Substitutions in a minibinder against ribosomal protein bS6m

The target was small ribosomal subunit protein bS6m, from Eutheria.

Target sequence: MPRYELALILKAMQRPETAAALKRTIEALMDRGAIVRDLENLGEKALPYRMSAHNQQHNRGGYFLVDFYAPTTTVESVVEHLSRDIDVIRGNIVKHPLTQELKECEGIVPVPPEEKLYSTKKRRK

Starting minibinder sequence: QERAARFAQLARLMANGDGEAASEFEAFLEAILEEAERAAENESEEERERRERRIQYVRYINFGLPPPPPQ

Predicted structure:
């Protein structure tokens, strides 16, 4: 199973509510066949913009990273589930950085991955 | 390391329908949140910079924002 990282931002809540929201997120992952490995709490920080989520304005959020394995088909389903959670401001899943780093070889490798590292065309946003 | 293993263990037991593990998992999450608050109070400059970079990574993934200027 591929290894992923969920970049999660929860609304600013008290500790019990935040824990409950995290529990729901982990359950959603596991219900869809994921094997969770770790959770990192990065702390509460200002959002880059004042944002509306679920008819509420937010200036701050709790930032988390979740490390997990899952079938490729699970990713979209989890993101959809998170978009419906009232306590989740944003959540997106990417391949785990260590997996991405394994594709970056220095110098000697004659045939790099087809997408090739450092594609700048996707940075035009 | 040992925290990650315990996190994974409790989550797996909760997924198997163990109600005691589900309560322990929620308490473990609260402890992680409390620990981060204490760690922030005693955080070294290097640890703070690493944590800030990881926050910007999460912002990039969710908002497409560039990393902050070097400082």
């Amino acid at each position: 199973m591929p290894r992923y990282e969920l970049a999660l931002i929860l609304k600013a809540m008290q500790r019990p509510e935040t824990a409950a929201a995290l529990k729901r997120t982990i359950e959603a992952l596991m219900d869809r066949g994921a094997i969770v490995r770790d959770l990192e709490n990065l702390g509460e920080k200002a959002l880059p913009y004042r944002m509306s989520a679920h008819n509420q304005q937010h200036n701050r959020g709790g930032y988390f990273l979740v490390d997990f394995y899952a079938p490729t088909t699970t990713v979209e389903s989890v993101v959809e589930h998170l978009s419906r959670d009232i306590d989740v401001i944003r959540g997106n899943i990417v391949k785990h950085p260590l997996t991405q780093e394994l594709k970056e070889c220095e110098g000697i490798v004659p045939v790099p991955p087809e997408e090739k590292l450092y594609s700048t065309k996707k940075r035009r946003k | 390391q040992e925290r990650a293993a315990r996190f994974a263990q409790l989550a797996r037991l909760m997924a198997n329908g163990d109600g005691e593990a589900a309560s322990e998992f929620e308490a473990f999450l609260e402890a992680i949140l409390e620990e981060a608050e204490r760690a922030a109070e005693n955080e070294s400059e290097e640890e703070r910079e690493r944590r800030e970079r990881r926050i910007q990574y999460v912002r990039y993934i969710n908002f497409g924002l560039p990393p902050p200027p070097p400082q």

All structures and binding outcomes here came from computational prediction, and none was measured experimentally.

1. The binder substitutions p.Leu33Met, p.Ala36Gly, p.Glu52His and p.Arg54Lys left predicted binding essentially unchanged, so the starting design remained the parent. On helix 2, Met33 lost leucine's contact with target Phe64, and Gly36 hardly reached target Asn41. On helix 3, His52 gave up a salt bridge to target Lys45, while Lys54 kept the bridge to target Glu40 but not Glu5. Those two lost bridges appeared dispensable.

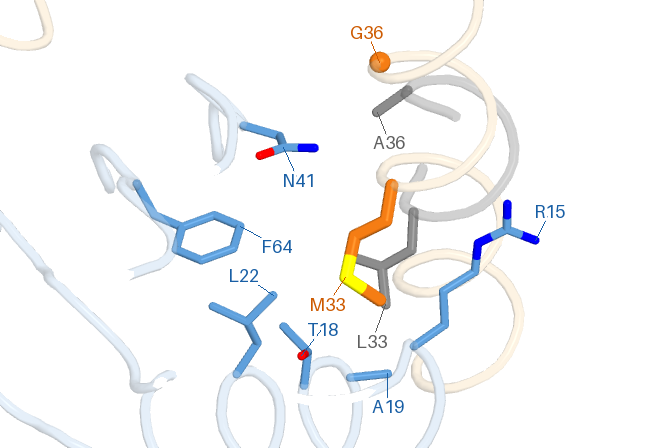
Binder p.Leu33Met and p.Ala36Gly near target Arg15, Asn41 and Phe64, with old side chains gray, new ones orange and target residues blue. In every panel, a dashed line is a polar contact in that particular model; the text goes by what most predictions agree on, which may be fewer bonds.

2. The mutant with p.Met14Tyr, p.Leu29Arg, p.Glu30Asp and p.Arg59Met was inferior by the score. Arg29 brought a charge against target Ala19, Leu22 and Lys23, the shorter Asp30 only grazed the target, and Met59 lost hydrogen bonds to target Tyr63 and the Ala46 backbone. Any of these could have outweighed new hydrogen bonds, such as that from Tyr14 on helix 1 to target Glu27.

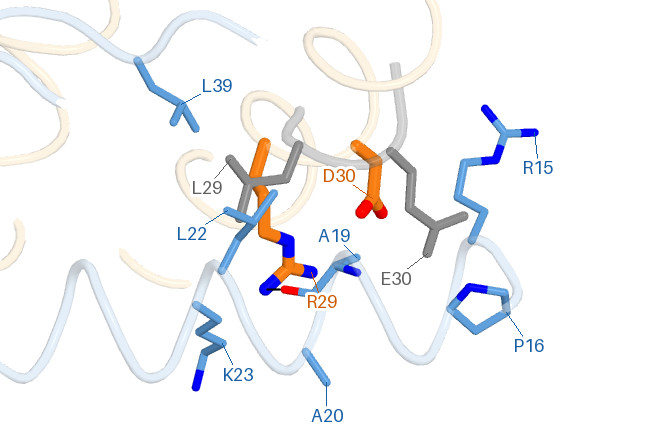
Binder p.Leu29Arg and p.Glu30Asp beside target Arg15, Ala19, Leu22 and Lys23.

3. Combining p.Leu33Phe, p.Arg51Ala, p.Ile61Lys and p.Leu65Phe was predicted to diminish binding. Both phenylalanines found new partners, but Ala51 no longer touched target Leu42, and Lys61 retained target Val94 while losing Ala7. Placing a charge on that nonpolar patch may have been costly, though it was not tested alone.

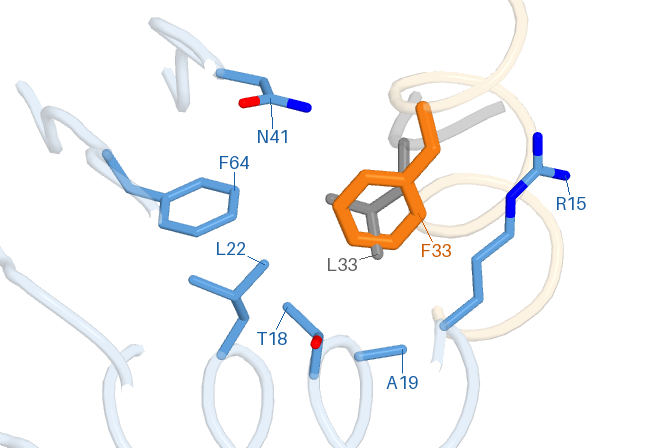
Binder p.Leu33Phe among target Arg15, Thr18, Leu22, Asn41 and Phe64.

4. With p.Glu30Gln, p.Glu34Leu, p.Glu37Lys and p.Arg51Glu came a large predicted loss, and the binder could no longer be placed reliably. In the parent, all three helix 2 glutamates contacted target Arg15, with Glu34 and Glu37 forming salt bridges. Removing these acids and adding a lysine plausibly spoiled the charge match, although the reversal at binder position 51 may have contributed.

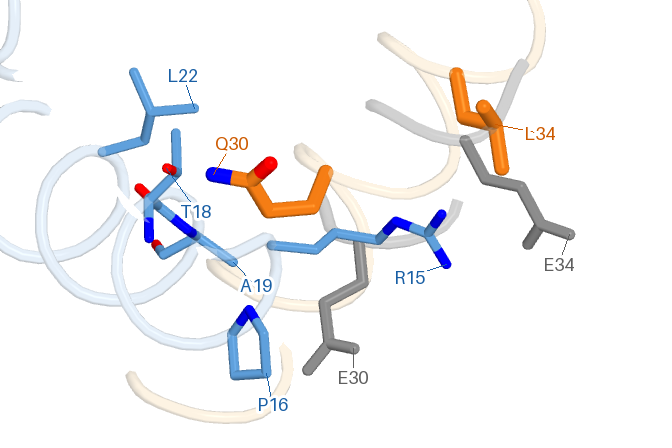
Binder p.Glu30Gln and p.Glu34Leu, overlaid on the parent's pose, near target Arg15, Pro16 and Ala19.

5. The pair p.Ala15Arg and p.Ile32Trp scored about level with the parent. Where Ile32 on helix 2 had only brushed target Asn41, tryptophan lay against target Leu39, Glu40, Asn41 and Phe64. Meanwhile, Arg15 on the binder's helix 1 largely lost alanine's contact with target Met30, and other contacts along that helix shifted.

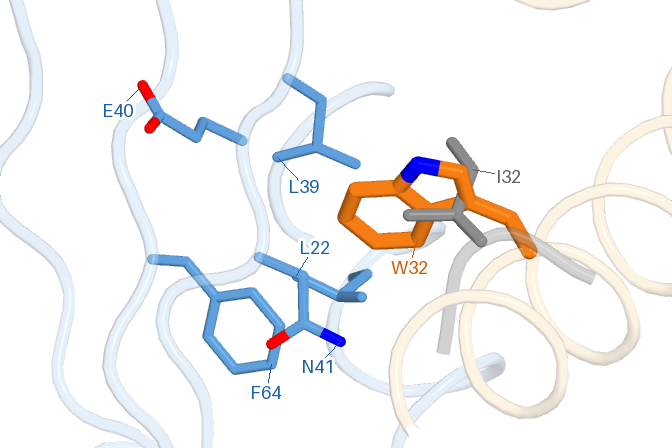
Binder p.Ile32Trp beside target Leu39, Glu40, Asn41 and Phe64.

6. Predicted binding was about the same after p.Glu34Asp and p.Tyr60Gln. The shorter Asp34 still formed a salt bridge with target Arg15. On helix 3, Gln60 lost tyrosine's hydrogen bond and packing with target Arg123, which suggested that this contact mattered little.

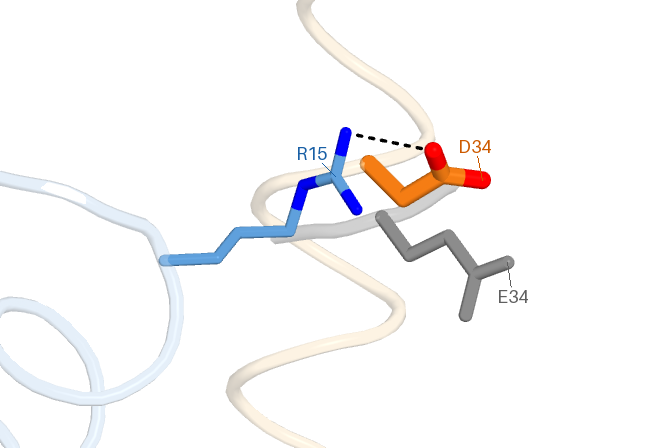
Binder p.Glu34Asp next to target Arg15.

7. On its own, p.Ile32Trp made no appreciable difference to the score and was not kept. The indole again covered target Leu39, Glu40, Asn41 and Phe64, while binder Glu26 lost its salt bridge to target Lys23. Extra contact alone did not ensure a predicted gain.

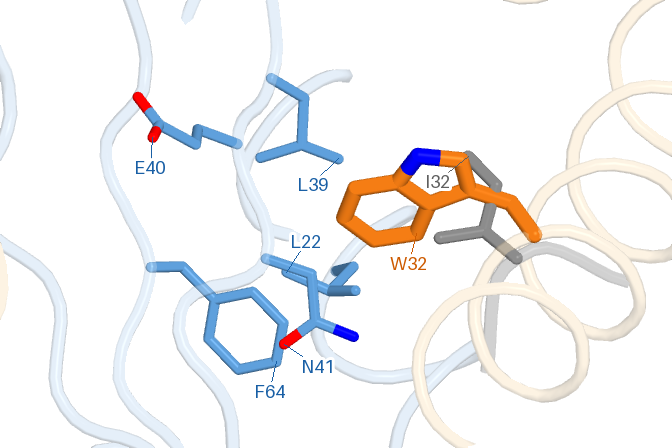
Binder p.Ile32Trp with target Leu22, Leu39, Asn41 and Phe64.

8. A mutant carrying p.Arg3Met and p.Phe63Ala was about as likely to bind as the parent, by the model. Binder position 3 had no lasting contact either way. Removing the ring from helix 3 gave up packing against target Ile9, Pro48, Met51 and Arg90, while binder Ile61 gained a backbone hydrogen bond to target Asn92. The phenylalanine seemed to contribute less than its contacts implied.

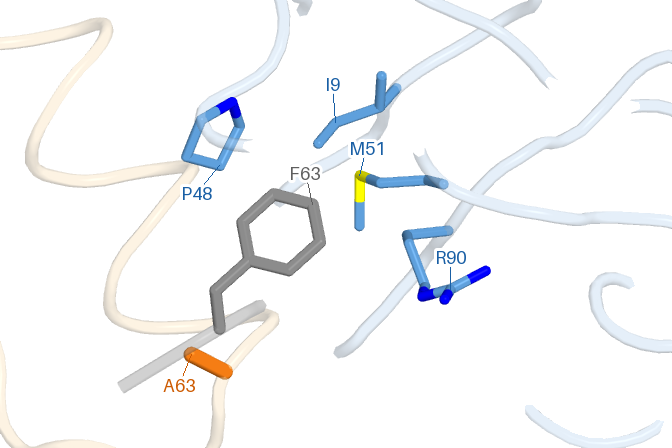
Binder p.Phe63Ala facing target Ile9, Pro48, Met51 and Arg90.

9. Together, p.Glu30Ile and p.Arg59Asn were predicted to boost binding, and this mutant became the parent. Ile30 rested on target Ala19 instead of Arg15 and Pro16. Asn59 lost the hydrogen bond to the target's Ala46 backbone, kept one to Tyr63 and added contact with Pro48. Better packing against nonpolar surface at either site could explain the gain.

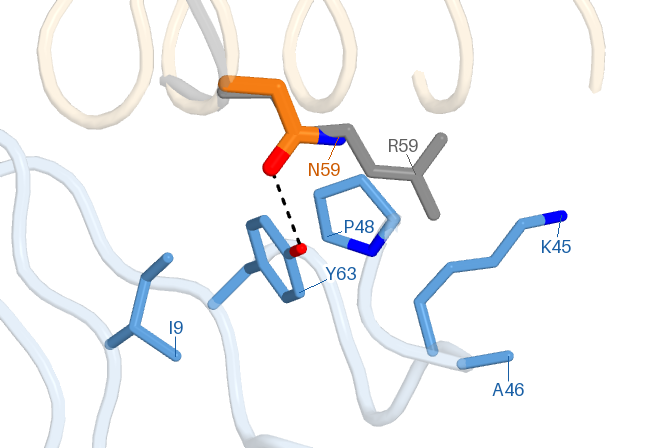
Binder p.Arg59Asn near target Ala46, Pro48 and Tyr63.

10. Introducing p.Arg51Thr and p.Leu65Met brought neither a predicted gain nor a loss. Thr51 gave up arginine's hydrogen bond to the backbone of target Leu42, and Met65, in the binder's terminal loop, still touched target Pro48. Losing that bond therefore seemed insufficient to explain mutants 3 and 4.

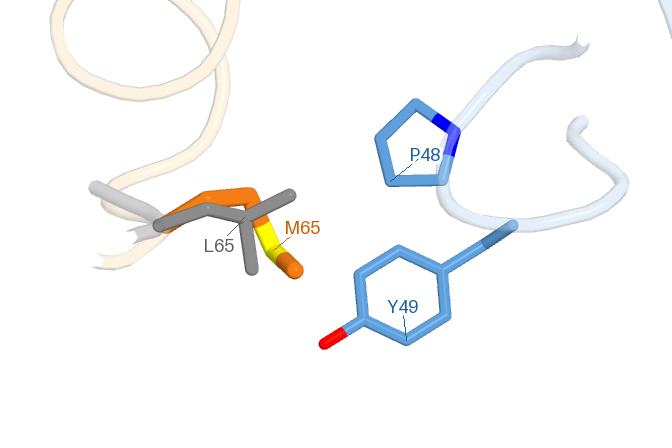
Binder p.Leu65Met beside target Pro48 and Tyr49.

11. The substitutions p.Glu37Asp and p.Asn59His left the score much as it was. Asp37 preserved the salt bridge to target Arg15, and His59 reproduced asparagine's contacts with target Pro48 and Tyr63, including the hydrogen bond. Both sites apparently tolerated a new shape that offered similar interactions.

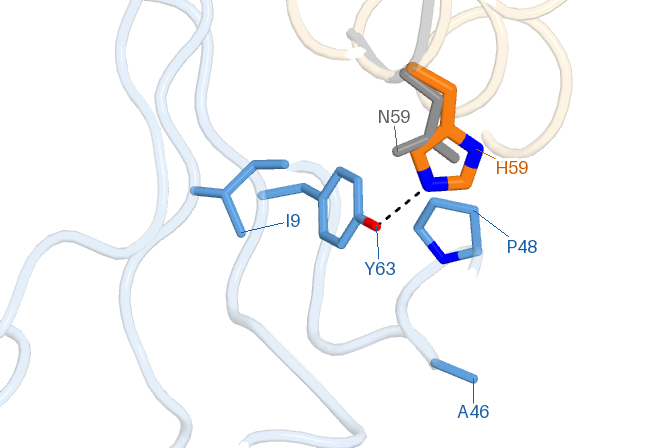
Binder p.Asn59His with target Ile9, Pro48 and Tyr63.

12. Predicted binding was reduced by p.Ala8Glu with p.Ile61Met. Glu8 on helix 1 added a salt bridge to target Arg37, and Met61 still lay against target Ala7 and Val94, while hydrogen bonds around target Asn92 rearranged. The contacts did not clearly explain the loss, although both mutants that replaced binder Ile61 were inferior, hinting that its branched shape suited the site.

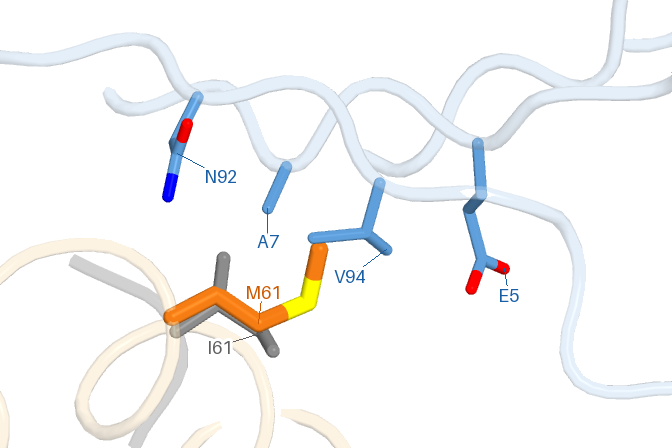
Binder p.Ile61Met near target Ala7, Asn92 and Val94.

13. The single substitution p.Phe63Leu was superior by the score and was carried forward. Leucine kept the parent's contacts with target Pro48, Tyr49, Met51 and Arg90, but not Ile9. Neighboring binder Asn62 exchanged a hydrogen bond to target Asn92 for one to the Gly91 backbone. Since alanine had been neutral in mutant 8, a medium-sized hydrophobe may have offered the best balance of packing and fit.

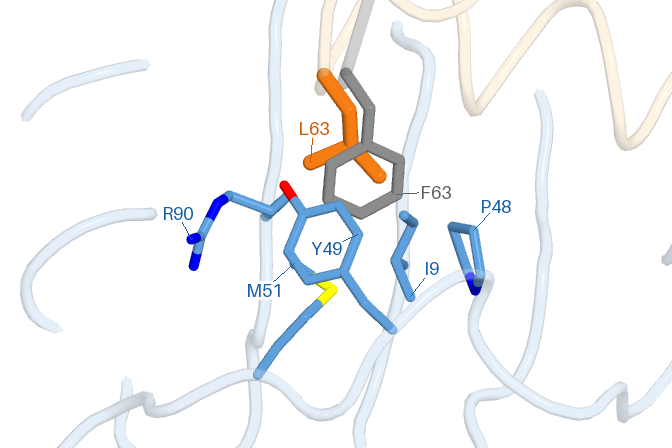
Binder p.Phe63Leu among target Ile9, Pro48, Tyr49, Met51 and Arg90.

14. On helix 1, p.Ala8Leu and p.Ala11Leu gave a predicted gain, and both entered the parent. Leu8 stayed against target Arg37, while Leu11 reached target Val36 as well as Met30. The larger side chains probably covered this surface more fully, despite contacts lost elsewhere on the helix, but neither was tested separately.

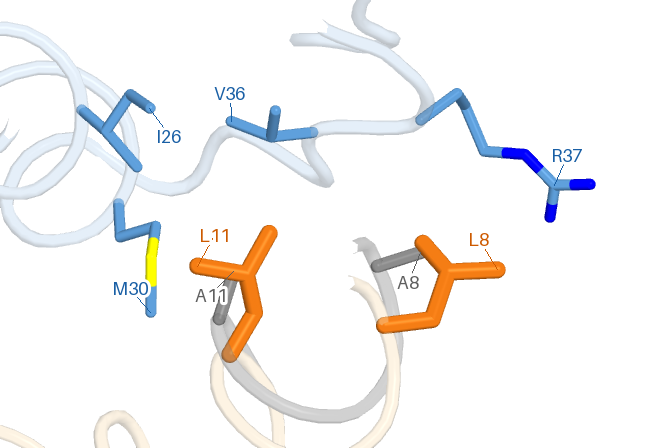
Binder p.Ala11Leu and p.Ala8Leu facing target Ile26, Met30, Val36 and Arg37.

15. With p.Phe25Ala alone, the design was far less likely to bind, by the model. The helix 2 ring had rested against target Lys23 and Ile26, whereas alanine held neither. Binder Phe7 also lost contact with target Val36 and Asp38, so Phe25 may have both anchored this patch and helped position helix 1.

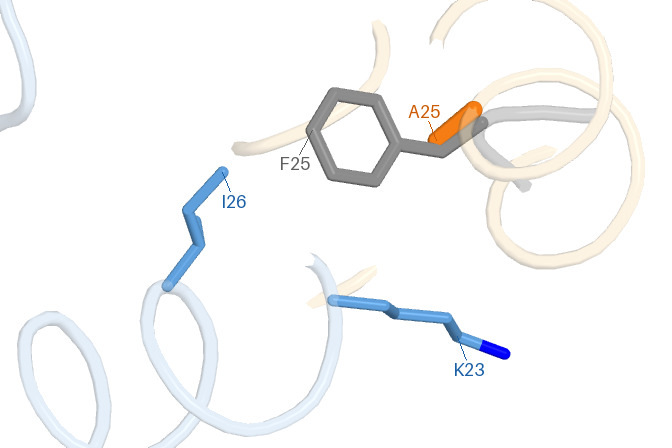
Binder p.Phe25Ala beside target Lys23 and Ile26.

16. The combination of p.Ala22Ile, p.Leu29Ile, p.Ile30Tyr and p.Arg54His was markedly inferior by the score. Ile29 and Tyr30 maintained their packing, but Ile22 lost a backbone hydrogen bond to target Lys23, and His54 formed neither salt bridge to target Glu5 and Glu40. Lysine had kept one bridge in the neutral mutant 1, making loss of positive charge at binder position 54 a plausible, unproven cause.

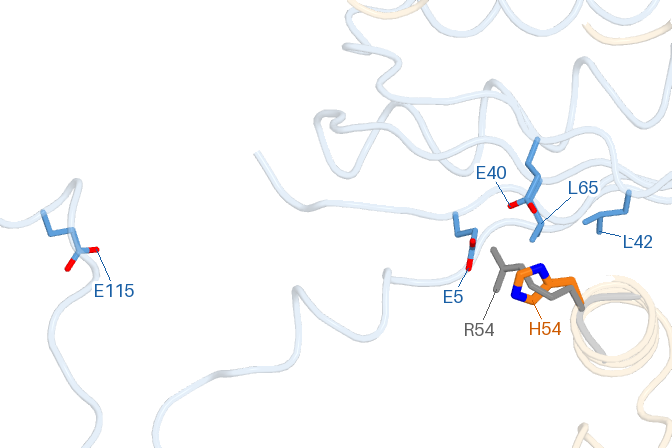
Binder p.Arg54His near target Glu5, Glu40, Leu42 and Leu65.

17. The set p.Ala4Arg, p.Ala22Gly, p.Ile32Trp and p.Ala40Ile improved predicted binding and was retained. Arg4 hydrogen-bonded to the backbone of target Arg37 despite their like charges, and Trp32 again covered target Leu39, Glu40, Asn41 and Phe64. Gly22 and Ile40 made only glancing contact. Because tryptophan alone had been neutral in an earlier parent, the gain presumably depended on the other substitutions or the changed background.

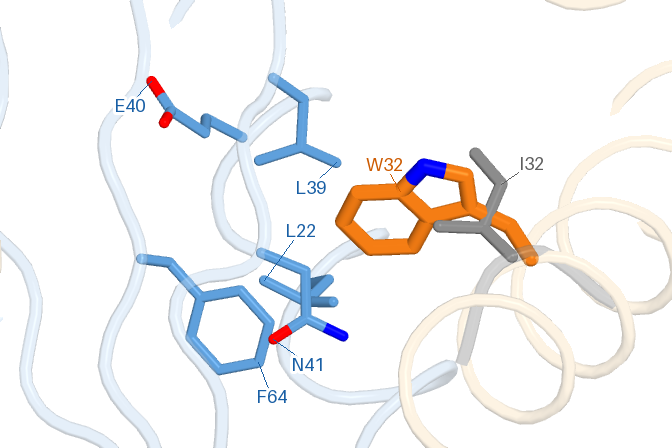
Binder p.Ile32Trp against target Leu39, Glu40, Asn41 and Phe64.

Mutant 17 was the best design overall, far superior to the start by the score and with a confidently predicted interface. It carried p.Ala4Arg, p.Ala8Leu, p.Ala11Leu, p.Ala22Gly, p.Glu30Ile, p.Ile32Trp, p.Ala40Ile, p.Arg59Asn and p.Phe63Leu.

Final sequence: QERRARFLQLLRLMANGDGEAGSEFEAFLIAWLEEAERAIENESEEERERRERRIQYVNYINLGLPPPPPQ

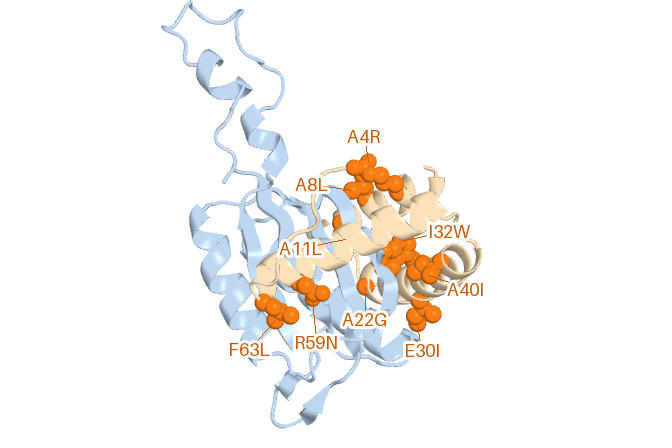
The final complex, with the target pale blue, the binder pale orange and side chains that differ from the start as orange spheres.

Against this target, the predictions favored hydrophobic packing from all three binder helices. The clearest evidence supported Phe25 against target Lys23 and Ile26, and a medium-sized Leu63 against target Pro48, Tyr49 and Met51. Combined substitutions suggested, less directly, leucines at binder positions 8, 11 and 29, isoleucines at 30 and 61, and a compact side chain at 59 able to hydrogen-bond to target Tyr63. Binder Phe7, Ile55, Val58 and Asn62 also made broad contacts but were never varied.

The predictions also favored matching two charged sites, with acids at binder positions 34 and 37 facing target Arg15, and arginine or lysine at 54 facing target Glu40. They argued most directly against shrinking binder Phe25 to alanine, and more tentatively against stripping the helix 2 acids, removing the charge at 54, or putting charged side chains at 29 and 61.